The target was endoribonuclease YbeY from Basilea psittacipulmonis.

Target sequence: MNSSSDQAFSRQKLRAYFGQLWKQIHQILDLDCQGIRIGLCLVDEKEGQAYNQSYRQKNYATNILTFEYGKDEHQVIQTDMILCMPVLRKEAKEQHKTFEQHTVHLLLHGLLHALGFDHLDEEQAQEMESLEVEILNSMGYPNPYE

Starting minibinder sequence: LEEEVDRALASYFNGDDLDENVVAIQFGLELDEDGEMVNEFVIVARRKNGKIRLTVYSENYEEEEIEEEIEEFKEKLLELLQ

In silico complex, binder last:
Amino acid sequence: MNSSSDQAFSRQKLRAYFGQLWKQIHQILDLDCQGIRIGLCLVDEKEGQAYNQSYRQKNYATNILTFEYGKDEHQVIQTDMILCMPVLRKEAKEQHKTFEQHTVHLLLHGLLHALGFDHLDEEQAQEMESLEVEILNSMGYPNPYE
Amino acid sequence: LEEEVDRALASYFNGDDLDENVVAIQFGLELDEDGEMVNEFVIVARRKNGKIRLTVYSENYEEEEIEEEIEEFKEKLLELLQ
Repeated sequence: MNSSSDQAFSRQKLRAYFGQLWKQIHQILDLDCQGIRIGLCLVDEKEGQAYNQSYRQKNYATNILTFEYGKDEHQVIQTDMILCMPVLRKEAKEQHKTFEQHTVHLLLHGLLHALGFDHLDEEQAQEMESLEVEILNSMGYPNPYE
Repeated sequence: LEEEVDRALASYFNGDDLDENVVAIQFGLELDEDGEMVNEFVIVARRKNGKIRLTVYSENYEEEEIEEEIEEFKEKLLELLQ
């Protein structure tokens, strides 16, 4: 039972989501790094559209853009993510998911991209989806692709 | 300041618009290999009368390296929101 149910997305909740996601990723993928640094920008549809057009990086829907910078000299993985909040809300509604479920899935999606998964075809994309399902299930979330 | 960030998030995430003119929220998060948060900051961007105002929240604001990163993101946000 969720203590906040459909309540405000808070700074504390973001910390928990990223912390739990990162820990689960380490348990499954055996990463060789000292940590991860995430720039996460939440924007409305107007600014999100401008980003999408400017960078022409529409990977994995218009709801999130992910920039992968690799590891720095301290072995910390660097990534920036841009989330278009109205699109996320619309998608969650259309897919009959809570906003939390959809958001956590997309954050995981961005994290896997930051790890440099090189998925060049549909089979590799399905491999990434399988990892997403495994990780989300381990956190108590249902399969987002059903 | 912390309450201000939570209000801005509610305006953006949950549709609880409480008269905030928030147009973007930038997080900077760093986690160690165990998933523990080592650094965090938030920049809330608001538009009033066509002008952008940035408010910064940081738990480790006094560290020099975080200040440089925050200034870089502030410049990026201003460029985006013009």

All structures and binding changes were computed, with variants judged by how a structure prediction model scored the interface rather than by laboratory measurement.

## Variant 1

Tyr12Phe removed a hydroxyl from the binder's first helix, where the tyrosine lay against target Leu42, Val43, Asp44 and Met85 and hydrogen-bonded to the Asp44 backbone. The modelled interface improved, and this variant became the parent sequence, the basis for further edits. Phenylalanine lost that hydrogen bond but kept the same neighbours, suggesting that this largely nonpolar patch suited the ring better without its polar tip.

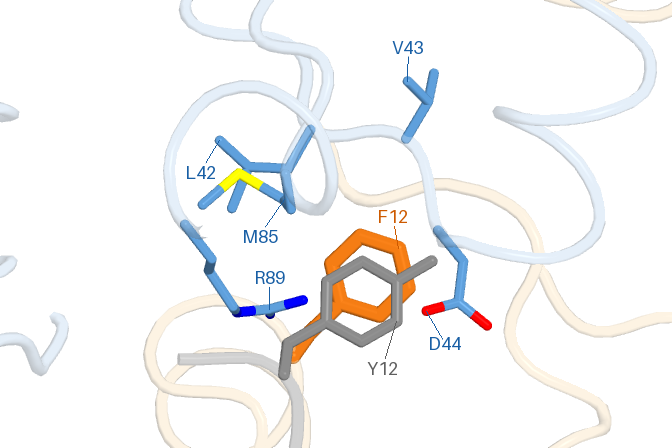
Tyr12Phe near target Leu42, Asp44 and Met85, with the old side chain in gray, the new one in orange and target residues in blue. Here and below, any dashes link polar atoms that lie close in one sampled model; the discussion ignores those that don't recur across predictions.

## Variant 2

Glu2Gln/Ile25Lys/Phe27Met/Glu33Leu spanned the binder's first helix, first strand and following loop. Glu2 had formed a salt bridge with target Arg11, and Phe27 had contacted target Leu14, Phe18 and Leu40. Ile25 and Glu33 had made backbone hydrogen bonds to target Leu42 and Gln34, respectively.

Predicted affinity fell sharply. The strand kept its backbone pairing, but Met27 packed against Leu14 alone, and the salt bridge and Gln34 hydrogen bond disappeared. Reduced hydrophobic packing probably contributed, although the edits could not be separated.

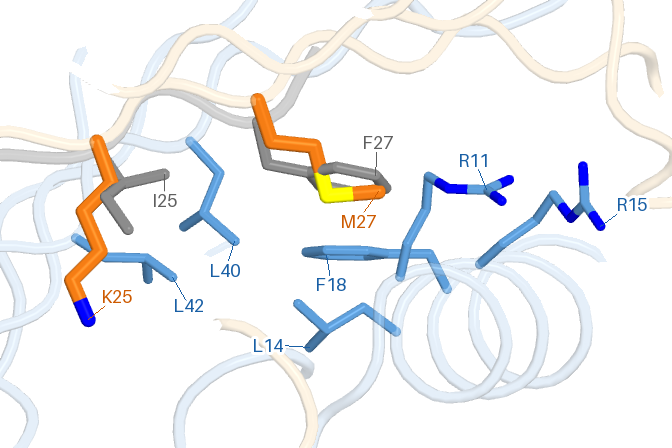
Phe27Met and Ile25Lys with target Leu14, Phe18, Leu40 and Leu42.

## Variant 3

In the binder's second strand, Arg47Thr replaced an arginine that paired with target Glu47. Predicted binding was essentially unchanged, and the parent sequence was retained. Threonine made no lasting target contact, while binder Leu80 gained one with Glu47. The salt bridge appeared dispensable, as ion pairs exposed to water often are.

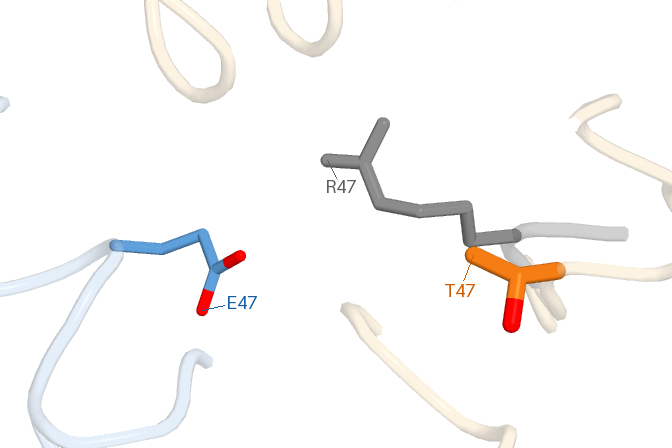
Arg47Thr with target Glu47.

## Variant 4

Leu9Arg/Phe12Lys/Phe27Gln/Glu59Asp altered the binder's first helix and its sheet. Leu9 had touched target Arg11 and Leu14, Phe12 the target's Leu42/Met85 patch, and Phe27 its Leu14/Phe18/Leu40 patch. Glu59, in the third strand, had only grazed Arg11.

The variant was far inferior by the score. Arg9 reached the backbone of target Phe9, Lys12 formed salt bridges with target Asp44 and Glu47, and Gln27 bonded to the Arg11 backbone, while Asp59 had no stable partner. These polar gains apparently could not replace the packing of the aromatic rings.

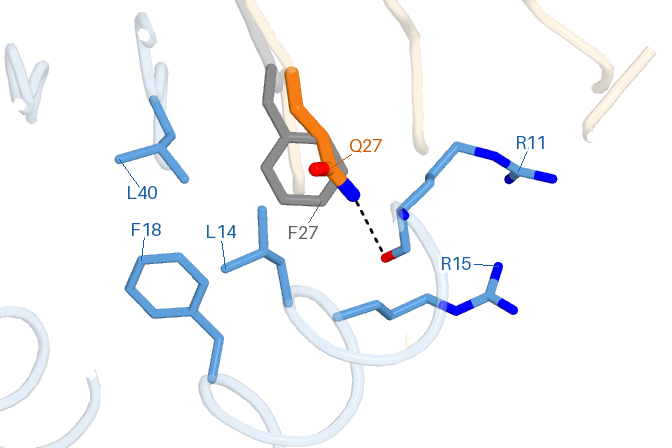
Phe27Gln with target Arg11, Leu14, Phe18 and Leu40.

## Variant 5

Val23Arg/Phe27Tyr/Leu31Pro/Lys76Met mainly affected the binder's first strand, where Val23 touched target Glu47, Phe27 occupied its hydrophobic patch, and Leu31 met target Phe18, Gly19, Trp22 and Ile36. Lys76, in the second helix, paired with target Asp80.

The modelled interface deteriorated markedly. Arg23 gained salt bridges to target Asp44 and Glu47, but Tyr27 lost Phe18 and Met76 lost Asp80. Pro31, lacking an amide hydrogen, no longer bonded to the Ile36 backbone. Interrupted strand pairing was a plausible cause, though it was not tested alone.

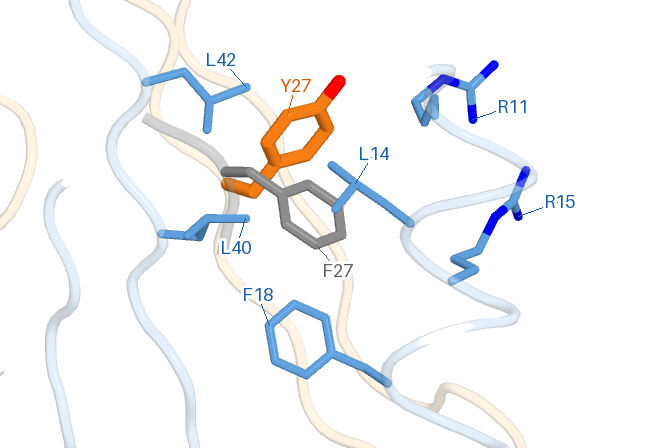
Phe27Tyr with target Leu14, Phe18, Leu40 and Leu42.

## Variant 6

Leu1Met/Phe13Ile/Met37Pro/Phe73Tyr changed scattered binder positions. Terminal Leu1 had no persistent target contact, whereas Phe13 in the first helix reached a broad surface including target Phe9, Leu14, Leu42, Met85 and Phe99. Loop residue Met37 rested on target Arg15, and Phe73 in the second helix brushed target Cys41.

The combination was predicted to boost binding and became the parent sequence. Tyr73 contacted target Gly39 and hydrogen-bonded to target Asp80. Ile13 covered less surface but kept Phe9, Leu42, Met85 and Phe99, Pro37 stayed on Arg15, and Met1 remained free. The new hydrogen bond or a stiffer loop may have helped, but no single edit could be credited.

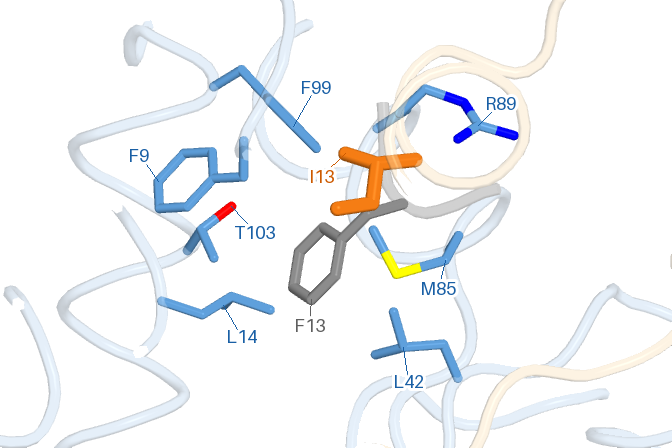
Phe13Ile with target Phe9, Leu42, Met85 and Phe99.

## Variant 7

Leu9Phe/Gln26Ala/Glu33Asp/Asn39Phe replaced the binder's helical contact with target Arg11 along with several hydrogen-bonding residues. Gln26 in the first strand had bonded to the backbone of target Leu40, loop residue Glu33 to that of Gln34, and Asn39 in the second strand to target Arg37.

A large fall in predicted affinity followed. All these hydrogen bonds were lost, and the new rings lay elsewhere, position 9 against target Phe9 and Ser10 and position 39 against target Arg11 and Arg15. Binder Phe12 and Ile13 also lost some packing, so the damage may have been cumulative.

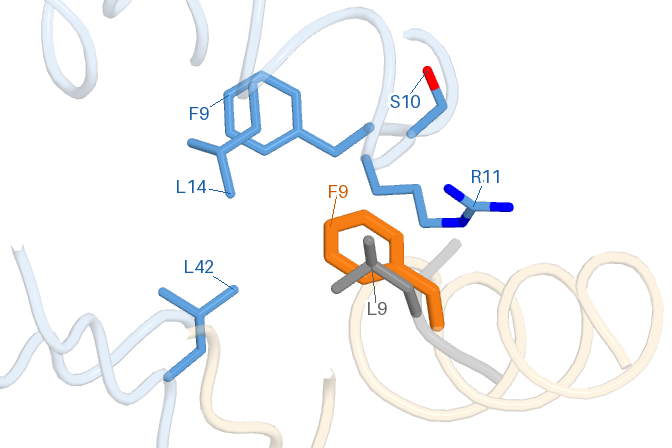
Leu9Phe with target Phe9, Ser10 and Arg11.

## Variant 8

Phe27Asp put a short acidic side chain in the binder's first strand, where the ring had met target Leu14, Phe18 and Leu40. The edit was predicted to diminish binding. Asp27 preserved the backbone bond and contact with Leu40 but reached neither Leu14 nor Phe18. Backbone pairing thus seemed insufficient here without a side chain that covered the nonpolar surface, and a charge beside that surface probably added a cost.

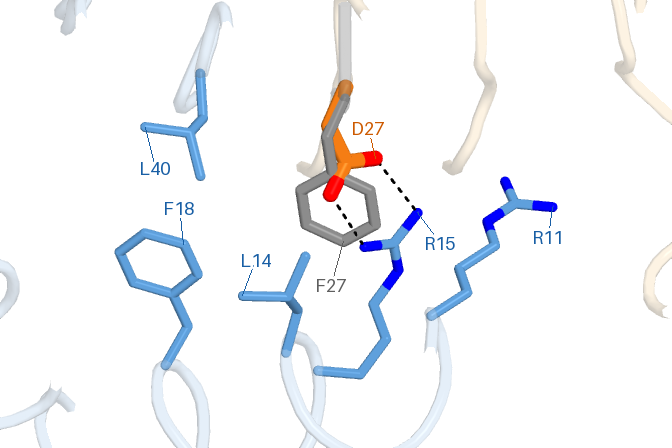
Phe27Asp with target Leu14, Phe18 and Leu40.

## Variant 9

Ile13Leu exchanged isomers in the binder's first helix, facing target Phe9, Leu42, Met85 and Phe99. The variant was comparable by the score and was not adopted. Leucine gave up Phe99 and picked up target Leu14, suggesting that the patch accepted either hydrophobic shape.

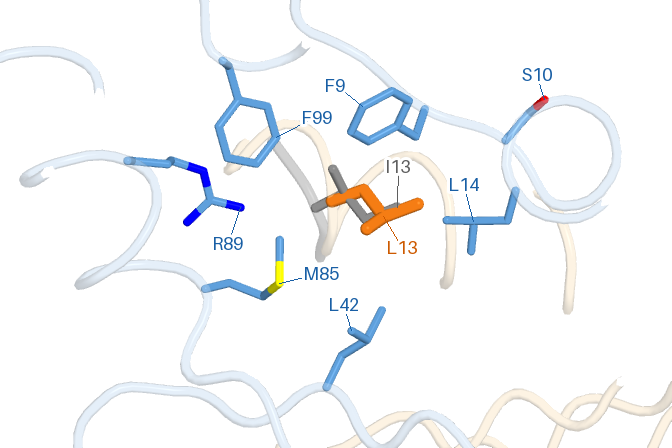
Ile13Leu with target Phe9, Leu14, Leu42, Met85 and Phe99.

## Variant 10

Glu2Gln, this time alone, neutralized the binder's first-helix glutamate that paired with target Arg11. Predicted affinity held about level, leaving the parent sequence in place. Gln2 made only glancing contact with the arginine. Binder Asp6 and Glu40 also paired with Arg11, which may have made this charge redundant.

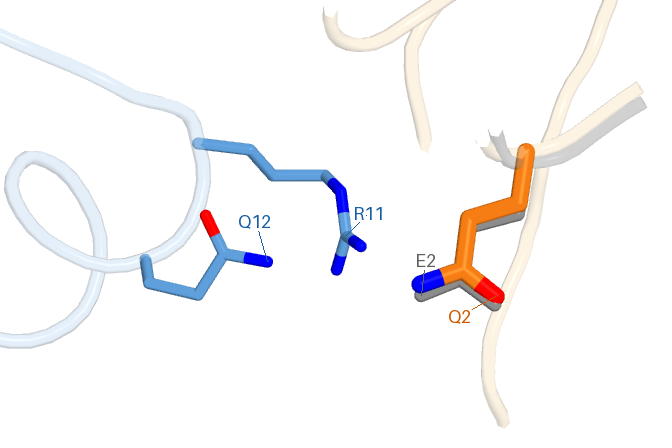
Glu2Gln with target Arg11 and Gln12.

## Variant 11

Glu69Met replaced a salt-bridge partner of target Arg37 in the binder's second helix. The modelled interface was neither clearly better nor worse, and the edit was not carried forward. Methionine still lay against Arg37, so contact without the charge appeared to serve about as well.

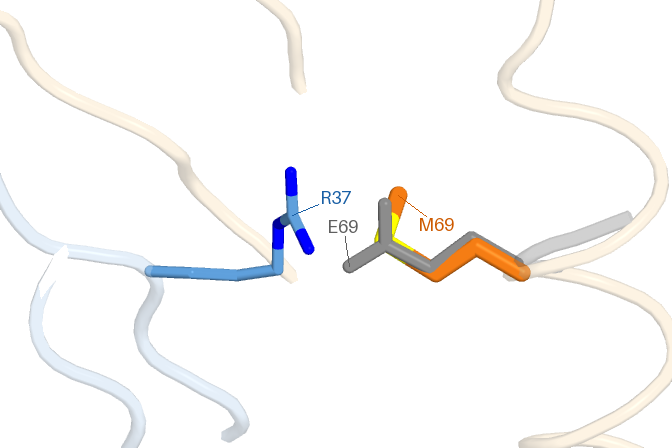
Glu69Met with target Arg37.

## Variant 12

Phe27Tyr/Leu29Tyr/Gly35Lys/Asn39Trp enlarged side chains in the binder's first two strands and their connecting loop. Phe27 and Leu29 had both contacted target Phe18, Gly35 had skimmed target Gly19 and Trp22, and Asn39 had hydrogen-bonded to target Arg37.

By the score, the result was inferior to the parent sequence. Tyr29 added target Leu14, and Lys35 reached target Trp22, Lys23 and His26. However, Tyr27 again lost Phe18, and positions 29 and 39 lost their hydrogen bonds to Arg37. The added bulk may have disturbed the fit, though no edit was isolated.

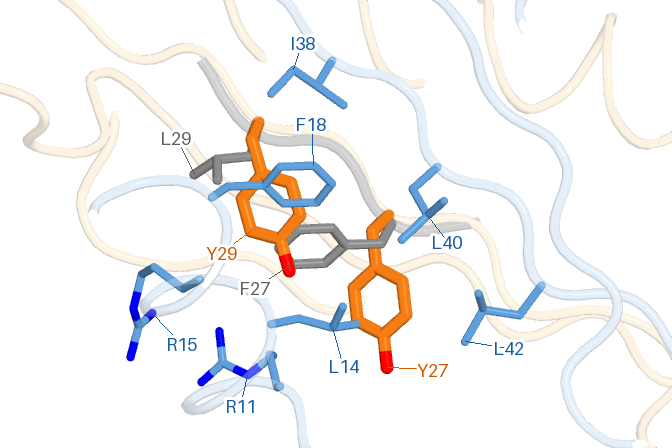
Phe27Tyr and Leu29Tyr with target Leu14, Arg15, Phe18 and Leu40.

## Variant 13

Asn14Met/Ile25Arg/Glu30Ile/Tyr57Gln involved the binder's first helix and its first and third strands. Asn14 had touched target Ala8, Ile25 had paired with the backbone of target Leu42, Glu30 had formed a salt bridge with target Arg37, and Tyr57 had leaned on target Arg11.

Predicted affinity fell, and the binder shifted on the target. Arg25 kept the backbone bond and Ile30 still touched Arg37, but Met14 disengaged and Gln57 scarcely reached Arg11. Binder Glu2 and Asp6 also lost their salt bridges to Arg11, making a loosened hold on that residue one possible explanation.

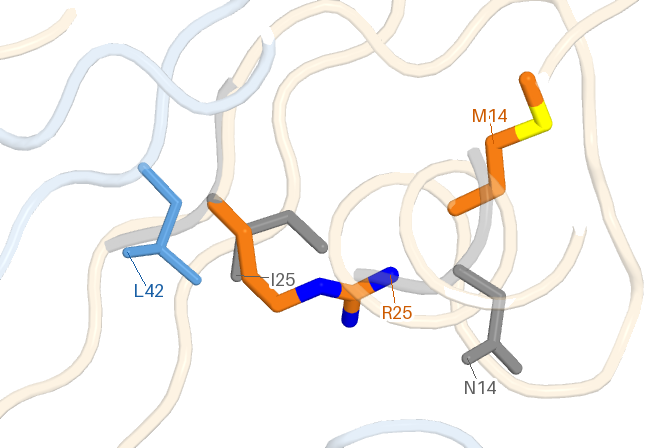
Asn14Met and Ile25Arg with target Leu42, the old binder superimposed on the new pose.

## Variant 14

Glu2Tyr/Asp6Gln/Val23Phe/Glu33Lys removed the first-helix acids that paired with target Arg11. It also changed binder Val23, loosely adjacent to target Asp44 and Glu47, and loop residue Glu33, which touched target His26.

Together the edits were predicted to diminish binding. Phe23 gained a backbone bond to Asp44 and Lys33 preserved the loop's contacts, but Tyr2 only brushed Arg11 and Gln6 lay against target Ser10. Since neutralizing Glu2 alone had been tolerated, losing both acids may have mattered, although the other edits could also have contributed.

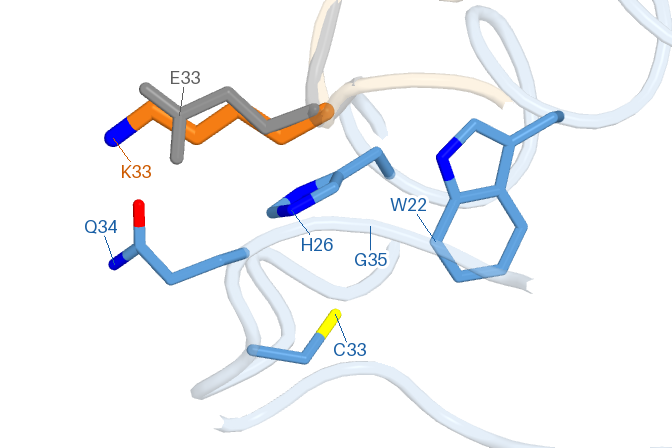
Glu33Lys with target Trp22, His26 and Gln34.

## Variant 15

Glu2Ala/Phe12Glu/Glu30Lys/Glu33Asp placed a charge where the binder's first helix met the target's Leu42/Met85 patch and reversed the first-strand charge facing target Arg37. Glu2 and Glu33 had contacted target Arg11 and His26, respectively.

The modelled interface deteriorated severely, with the binder in a different pose. None of the new residues made more than marginal contact. Loss of the aromatic anchor and repulsion between Lys30 and Arg37 were both plausible causes, but the contacts could not distinguish them.

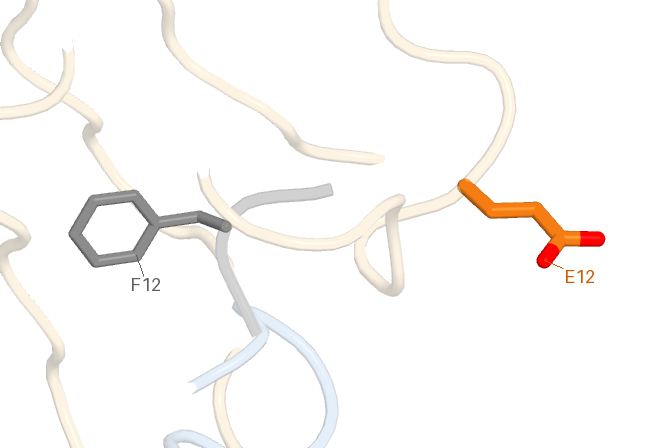
Phe12Glu with the old binder superimposed on the new pose and no target residue near enough to draw.

## Variant 16

Leu9Gln introduced a polar amide where the binder's first helix rested against target Arg11. Predicted affinity fell, and the parent sequence was kept. Gln9 made no sustained contact, and binder Glu2 and Asp6 lost their salt bridges to Arg11. Leucine may have supported the arginine's aliphatic stem, positioning its charged end toward those acids.

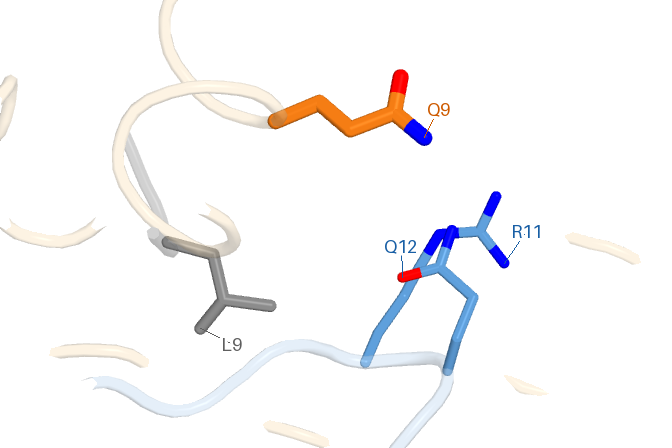
Leu9Gln with target Arg11 and Gln12, the old binder superimposed on the new pose.

## Final design and predicted preferences

The best design was variant 6, carrying Leu1Met/Tyr12Phe/Phe13Ile/Met37Pro/Phe73Tyr relative to the start. It was far superior to the starting design by the score, and its interface was predicted with confidence.

Final sequence: MEEEVDRALASFINGDDLDENVVAIQFGLELDEDGEPVNEFVIVARRKNGKIRLTVYSENYEEEEIEEEIEEYKEKLLELLQ

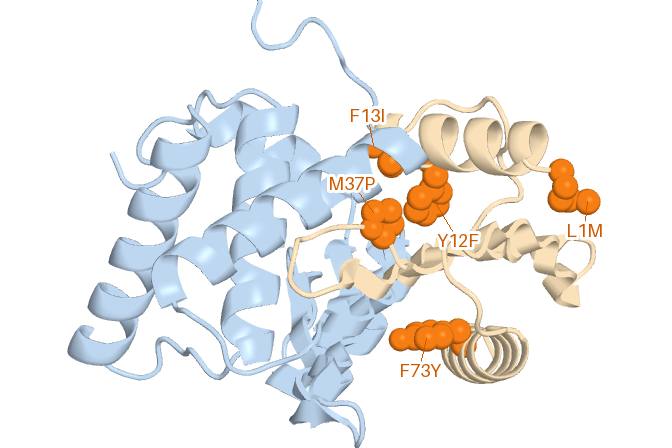
The final complex, with the target in pale blue, the binder in pale orange and side chains that differ from the start as orange spheres.

The predictions favored a binder strand whose residues 25, 27, 29 and 31 paired with the backbone of target Leu42, Leu40, Ile38 and Ile36. Its nonpolar side chains, Phe27, Leu29 and Leu31, covered the target helix around Phe18. On the binder's first helix, phenylalanine was preferred to tyrosine at position 12, and either isoleucine or leucine suited position 13.

Around this core, the favored arrangement held target Arg11 with binder Leu9 and nearby acids, including Asp6 and Glu40. Binder Tyr73 bonded to target Asp80, although its benefit was never isolated. The salt bridges from binder positions 2, 47 and 69 were individually dispensable.

The predictions disfavored aspartate at position 27 and glutamine at position 9. Less directly, the combined edits argued against a charge at position 12, proline within the pairing strand, tyrosines at positions 27 and 29, and removing several partners of target Arg11 at once.